The target was an MxaD family protein from Pseudonocardia.

Target sequence: MATLRKDVVLGADAADVWDALRDFTAVHQRLCPGVLVDSRPGPGGRLVTFAAGPVVDETLVAVEPEERRLVYAVAESPFPFAHHQASMQVFPSEMGSRLVWITDLLPDDLAPDVSTLMEEGAAAMRRVFPVPGDH

Starting minibinder sequence: SAAAVFRKLYYKLAKSVSPKKALKFVKRNFEVLKEILENRDDLSDETKEELKEAIEFLEKMIEELEKKLQ

This is the structural model for those sequences.
């Protein structure tokens, strides 16, 4: 199993970032605009559409408000996953907040491609919640 | 790029499942993208261009998969 981790430093308070994160079907507007073009409700989750083209079904696995933590999994996608689960958790930090994004996946050889897509998502989050003085 | 990753993964998908199953996946993806492009009025020109390129790719892939099923 491959495990990917991105620590994303954001310029908004943890509560504000969590409010955007927990609004599950607004991810294309509130968290990853530009990278995602659409999100709509689906059975047990959401259907997300990347501007680059993929349509991905995601299951909402857990919402832990006291921990500002959300867990989701890919149900159907162009990724030939044997296993996929991801978590996003938001922590307070001196710059505002830090979002820890962890993805566990099989088969391992998909990890570089998924890492690239996660980095695109992280960049979008930084644009929504810029750290002051960051250009 | 995300587009390059996307295209690579669709070809991986076509190798990992039957052509019939892959075609079903790709056709749904194609129809969703067309609906978004046709019905949304809030898309940037850049996003519209990305979606058009993705639609063209999926259309080509549908043709390739349909040939395999003949």
């Amino acid at each position: 199993m491959a495990t990917l981790r991105k620590d994303v430093v954001l310029g908004a308070d943890a509560a504000d970032v969590w409010d955007a994160l927990r609004d599950f079907t607004a991810v294309h507007q509130r968290l990853c605009p530009g990278v995602l073009v659409d999100s709509r409700p689906g059975p047990g989750g959401r259907l997300v559409t990347f501007a680059a083209g993929p349509v991905v079904d995601e299951t909402l696995v857990a919402v832990e408000p006291e921990e500002r933590r959300l867990v989701y999994a890919v149900a159907e996608s162009p990724f030939p996953f044997a296993h996929h689960q991801a978590s996003m958790q938001v922590f307070p930090s001196e710059m505002g907040s830090r979002l820890v994004w962890i993805t566990d996946l099989l088969p391992d050889d998909l990890a570089p491609d998924v890492s690239t897509l996660m980095e695109e998502g992280a960049a979008a989050m930084r644009r929504v919640f810029p750290v002051p003085g960051d250009h | 790029s995300a587009a390059a990753v996307f295209r690579k993964l669709y070809y991986k998908l076509a190798k990992s499942v039957s052509p019939k199953k892959a075609l079903k996946f790709v056709k749904r993806n194609f129809e969703v993208l067309k609906e978004i492009l046709e019905n949304r009025d809030d898309l940037s020109d850049e996003t519209k261009e990305e979606l058009k390129e993705a639609i063209e790719f999926l259309e080509k892939m549908i043709e390739e998969l349909e040939k395999k099923l003949q």

All structures and binding effects described here were computed, and none was measured.

## Step 1: Glu35Ile/Glu50Leu

Binder Glu35, in helix 2, formed a salt bridge with target Arg40, and Glu50, in helix 3, lay against target Ala51. Predicted binding was essentially unchanged, so the starting design remained the parent. Ile35 made no lasting contact and Leu50 still met Ala51, suggesting that neither charge was essential.

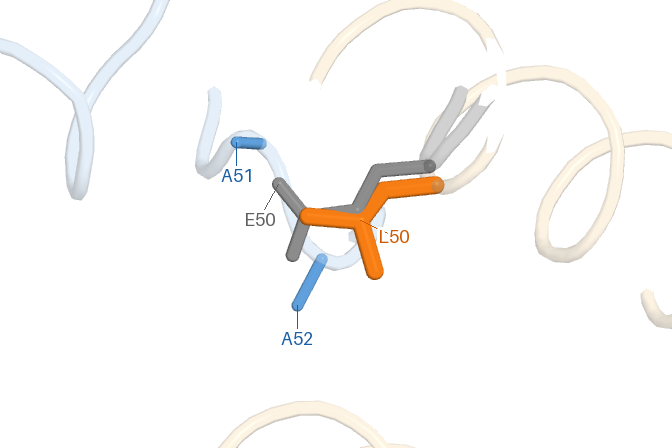
Glu50Leu beside target Ala51 and Ala52, with the old side chain gray, the new one orange and target residues blue. Each close-up shows one of several predicted models, with close polar atoms joined by dashes; the discussion ignores those that don't recur across predictions.

## Step 2: Ala2Ser/Arg28Gln

Ala2, in helix 1, grazed target Ala52, Leu117 and Glu120, while Arg28, in helix 2, paired with target Asp57. The substitutions were predicted to be neutral and were not kept. Ser2 hydrogen-bonded to Glu120, but Gln28 lost the salt bridge and binder Asn29 its bond to target Gly53. Gains and losses may have cancelled.

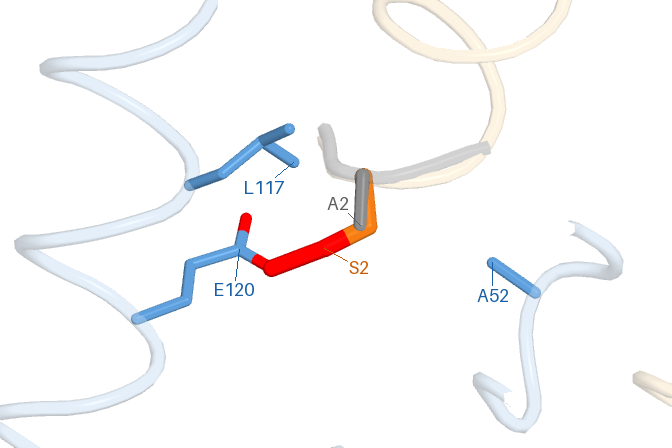
Ala2Ser with target Ala52, Leu117 and Glu120.

## Step 3: Asn29Asp

Asn29, in helix 2, rested on target Pro54 and Val55 and hydrogen-bonded to the backbone of Gly53 and Val55. Predicted binding was much stronger, and this design became the parent. Asp29 retained everything but the Gly53 bond, and binder Ala54 gained contact with target Ala52. A carboxylate may accept the Val55 backbone hydrogen bond more strongly than an amide, though the contacts alone did not explain so large a gain.

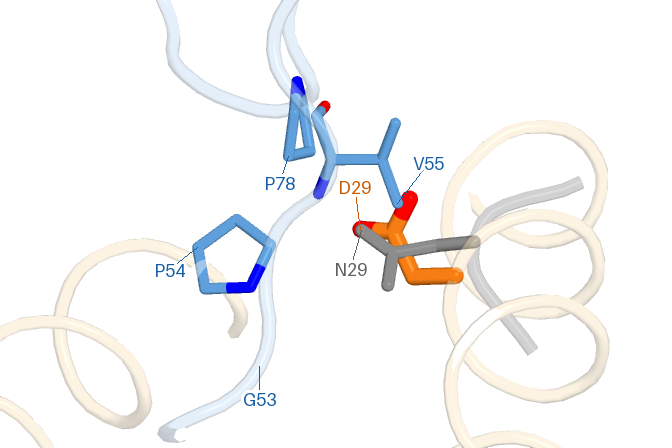
Asn29Asp with target Gly53, Pro54, Val55 and Pro78.

## Step 4: Val5Thr/Leu13Met/Arg40Asn

In helix 1, Val5 touched target Asp113, Thr116 and Leu117, and Leu13 touched target Pro78. The binder's loop residue Arg40 bonded to target Asp38 and the Val37 backbone. The set was predicted to be tolerated but was not adopted. Thr5 lost Thr116, Met13 kept Pro78, and Asn40 only brushed Val37, so the loop's polar bonds appeared dispensable.

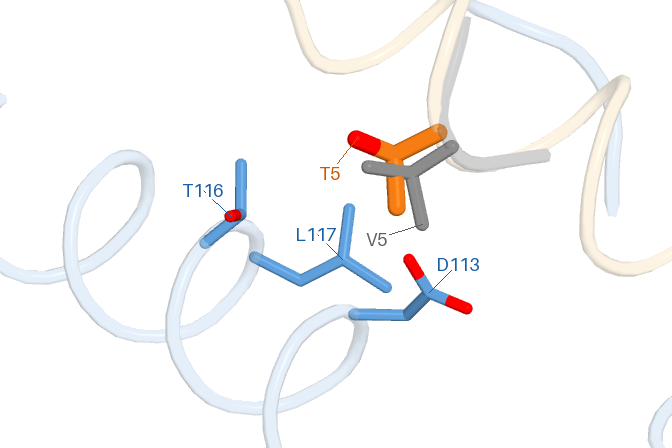
Val5Thr with target Asp113, Thr116 and Leu117.

## Step 5: Phe25Tyr/Glu35Arg

In helix 2, Phe25 covered target Glu76, Ser77 and Pro78, while Glu35 had no stable partner in this parent. The pair was predicted to be beneficial and was carried forward. Tyr25 preserved the ring's packing and added a hydrogen bond to Glu76, Arg35 stayed unengaged, and binder Asp29 lost its packing against target Val55. The new hydroxyl was a plausible cause, but neither substitution was tried alone.

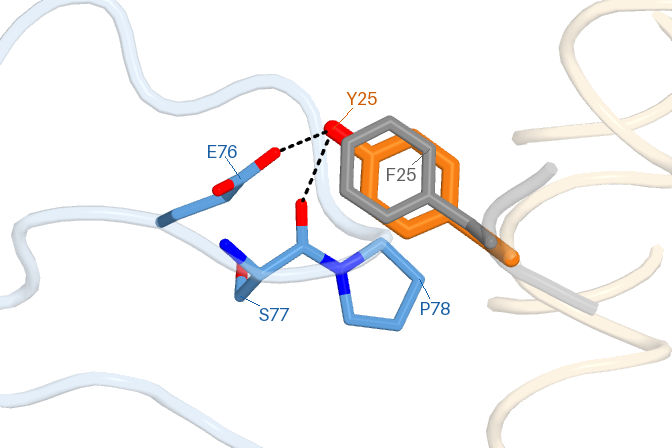
Phe25Tyr with target Glu76, Ser77 and Pro78.

## Step 6: Lys8Arg

Lys8, in helix 1, leaned on target Asp113 and formed a salt bridge with it. The substitution was predicted to be neutral, and the parent stood. Arg8 kept the bridge without the packing, suggesting that either cation suited this acidic spot.

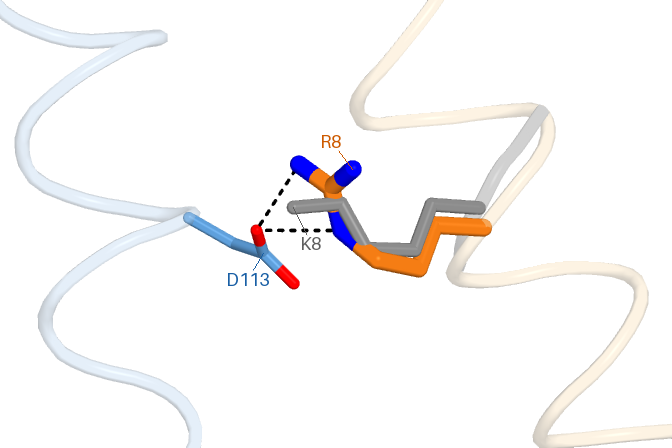
Lys8Arg with target Asp113.

## Step 7: Tyr10Glu/Asp29Met

Tyr10, in helix 1, contacted target Gly53, Pro54 and Pro78, while Asp29 touched target Pro54 and bonded to the Val55 backbone. Predicted binding was far weaker, and the pair was dropped. Glu10 scarcely reached the target, Met29 kept only Pro54, and binder Arg28 also lost its hold on Val55. Removing a ring from the prolines and a good acceptor from the backbone could both have contributed.

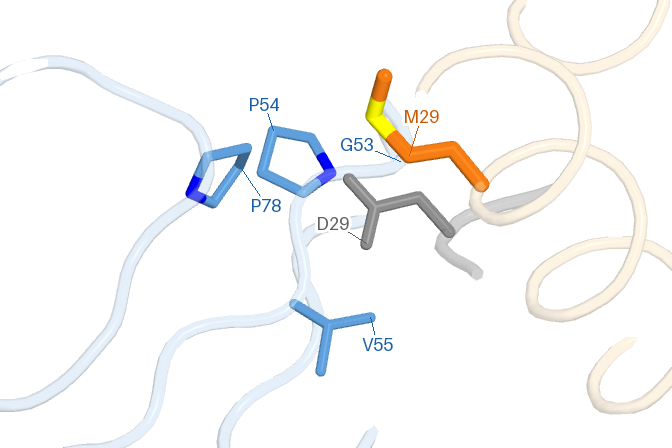
Asp29Met with target Gly53, Pro54, Val55 and Pro78.

## Step 8: Leu9Met/Tyr10Trp

Leu9, in helix 1, sat against target Phe79 and Asp113, and Tyr10 against target Gly53, Pro54 and Pro78. This combination was predicted to be strongly damaging and was discarded. Both new side chains met the two prolines, with Met9 also on Phe79, while binder Tyr25 lost target Ser77 and Pro78. The larger ring or longer chain may have crowded Tyr25 out.

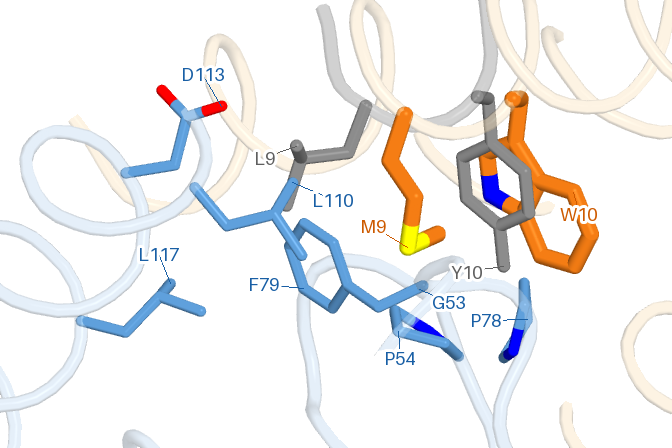
Leu9Met/Tyr10Trp with target residues including Pro54, Pro78, Phe79 and Asp113.

## Step 9: Ala54Lys

Binder Ala54, in helix 3, nestled against target Ala52. Predicted binding was sharply reduced, so alanine stayed. Lys54 kept the contact and added a hydrogen bond to the Ala52 backbone, but binder Leu13 and Leu51 came away from target Pro78 and Val37, respectively. A long, charged side chain here probably disturbed how the helices were seated.

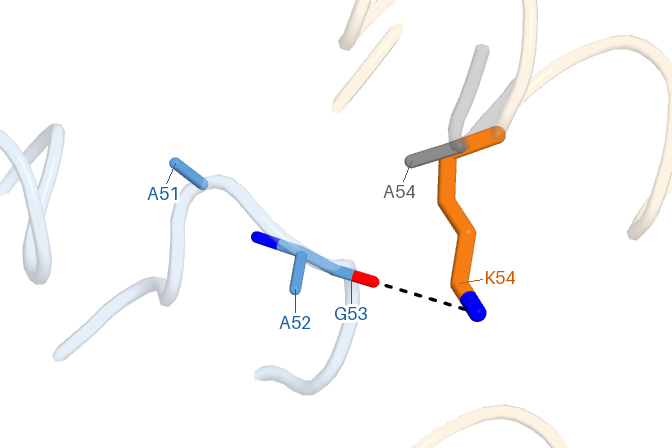
Ala54Lys with target Ala51, Ala52 and Gly53.

## Step 10: Lys8Arg/Leu43Phe/Leu51Met

Lys8 paired with target Asp113, loop residue Leu43 skimmed target Val37, and Leu51, in helix 3, touched target Val37 and Ala51. Predicted binding was improved, and all three substitutions entered the parent. Phe43 now rested on Val37, Met51 kept both partners, and Arg8 kept the salt bridge. Since Lys8Arg alone had been neutral, better nonpolar packing around Val37 was the likelier cause, though Phe43 and Met51 could not be separated.

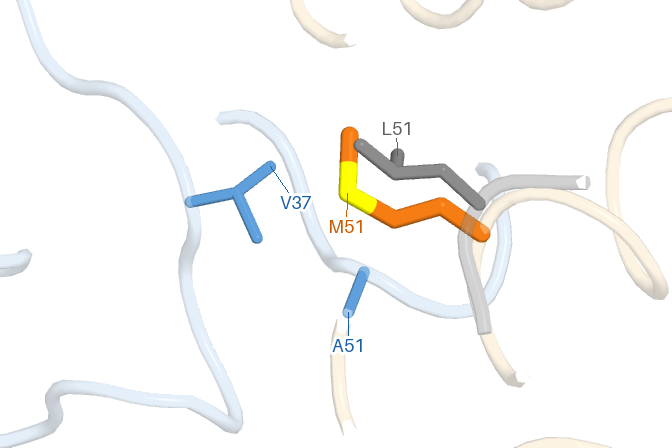
Leu51Met with target Val37 and Ala51.

## Step 11: Leu9Asn

Leu9 lay against the ring of target Phe79. Its replacement was predicted to be deleterious and was rejected. Asn9 still reached Phe79 and hydrogen-bonded to target Asp113, but binder Tyr10 and Tyr25 each lost some packing. The new bond apparently could not make up for a smaller, polar side chain beside an aromatic surface.

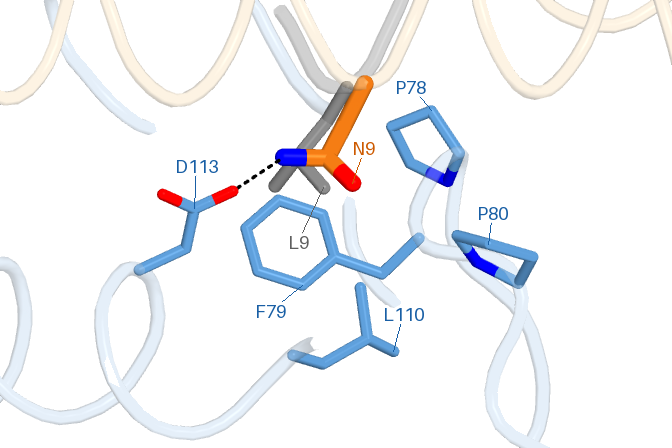
Leu9Asn with target Pro78, Phe79, Pro80, Leu110 and Asp113.

## Step 12: Phe6Met/Glu50Asp/Leu58Ala

Phe6, in helix 1, sat among target Phe50, Ala52, Pro54, Phe79 and Leu117. In helix 3, Glu50 touched target Ala51 and Ala52, and Leu58 grazed target Gly53. Predicted binding was weaker, and the parent was retained. Met6 kept the same partners, Asp50 and Ala58 made little or no contact, and binder Tyr10 lost target Phe79. Shortening the helix 3 side chains may have loosened the interface or the binder's own core, but no single cause was isolated.

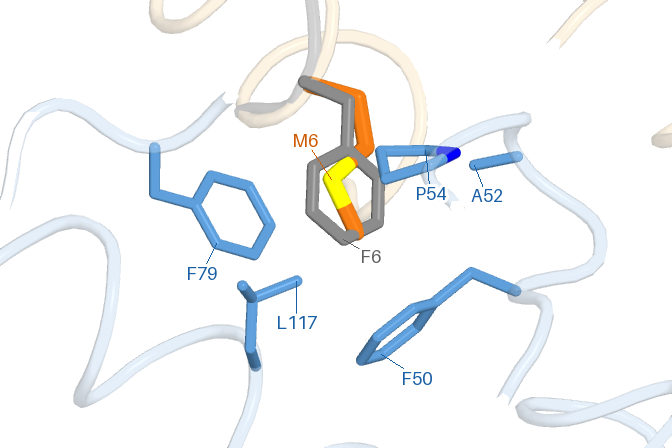
Phe6Met with target Phe50, Ala52, Pro54, Phe79 and Leu117.

## Step 13: Arg8Met/Leu9Gln/Arg28Lys

Binder Arg8, Leu9 and Arg28 engaged target Asp113, Phe79 and Val55, respectively. The set was predicted to be highly deleterious and was not kept. The binder shifted: Met8 lost the salt bridge, Gln9 traded Phe79 for Asp113, Lys28 hardly met Val55, and binder Val5 left the target helix. Weakening several anchors together probably allowed the movement.

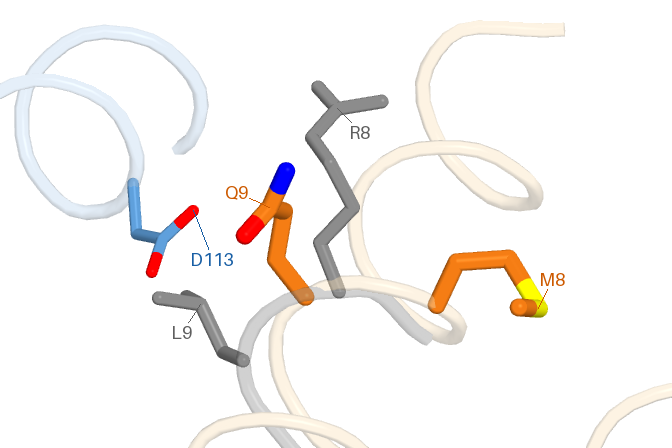
Arg8Met/Leu9Gln with target Asp113, the old binder overlaid on the new pose.

## Step 14: Phe6Leu/Leu9Met/Ala54Leu

Phe6 occupied its nonpolar pocket, Leu9 touched target Phe79, and Ala54 touched target Ala52. Predicted binding was greatly reduced, leaving the parent in place. Leu6 lost target Phe50, Met9 added target Asp113, and both new leucines reached target Gly53, while binder Tyr10 and Tyr25 lost some packing. Bulk at position 54 was a suspect, as in step 9, but Met9 had also featured in the loss at step 8.

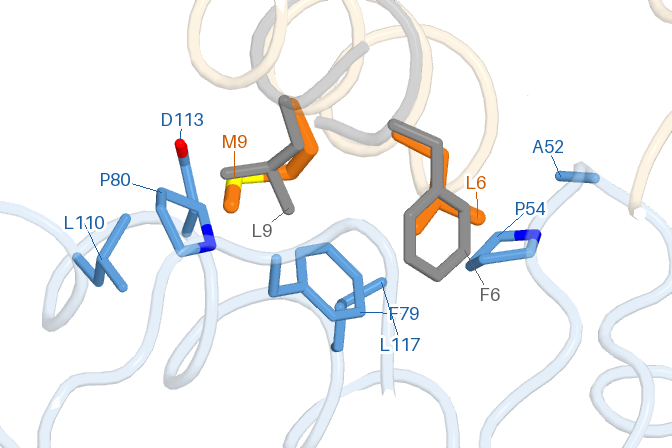
Phe6Leu/Leu9Met with target residues including Ala52, Pro54, Phe79, Asp113 and Leu117.

## Step 15: Phe6Val

Phe6, which spanned target Phe50, Ala52, Pro54, Phe79 and Leu117, was now replaced on its own. Valine was predicted to be tolerated, though it was not adopted. Val6 reached only Ala52 and Pro54, while binder Lys12 gained bonds to target Asp113 and the Asp109 backbone. These may have compensated, or the ring mattered less than its contacts implied.

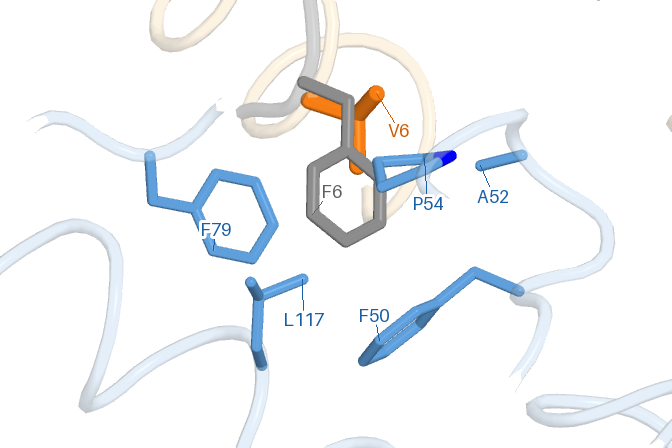
Phe6Val with target Phe50, Ala52, Pro54, Phe79 and Leu117.

## Step 16: Glu50Gln

Binder Glu50 lay along target Ala51 and Ala52. With the amide, predicted binding was about the same, and glutamate was retained. Gln50 only brushed target Gly34 and Ala51, suggesting, as in step 1, that this position contributed little.

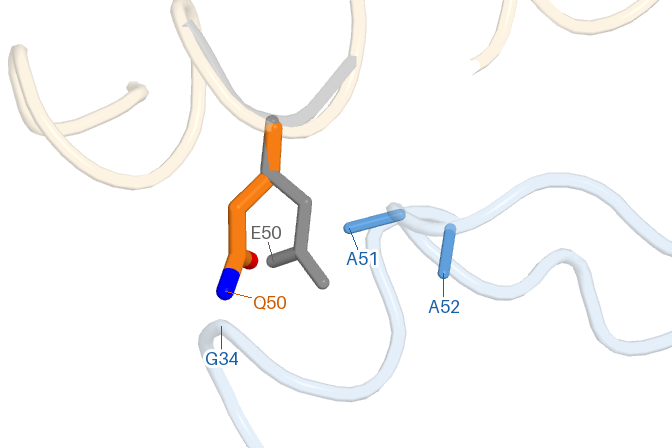
Glu50Gln with target Gly34, Ala51 and Ala52.

## What the predictions favored

The best design came from step 10 and carried Lys8Arg/Phe25Tyr/Asn29Asp/Glu35Arg/Leu43Phe/Leu51Met. Its predicted binding was much stronger than the starting design's, and its interface was modelled with confidence.

Final sequence: SAAAVFRRLYYKLAKSVSPKKALKYVKRDFEVLKRILENRDDFSDETKEEMKEAIEFLEKMIEELEKKLQ

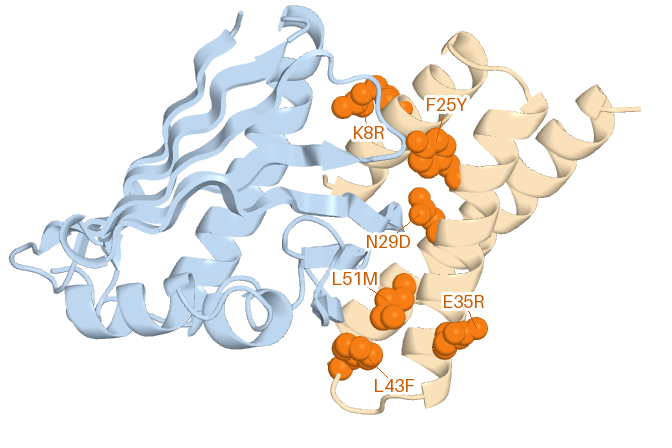
The final complex, with the target pale blue, the binder pale orange and side chains that differ from the start as orange spheres.

The predictions most clearly favored aspartate at binder position 29, facing the target's Val55 backbone. They also favored leucine at 9 against target Phe79 and a small residue, alanine, at 54 against target Ala52. Evidence from combined substitutions supported tyrosines at 10 and 25 around target Pro54, Glu76 and Pro78, and nonpolar Phe43 and Met51 around target Val37. Either lysine or arginine at 8 suited target Asp113, while binder positions 6, 35, 40 and 50 allowed some variation.

The predictions disfavored a polar residue at 9, larger side chains at 54, and combinations that replaced Leu9, Tyr10 or Asp29. An added hydrogen bond did not rescue predicted binding when packing was lost elsewhere along the target's Glu76 to Phe79 stretch.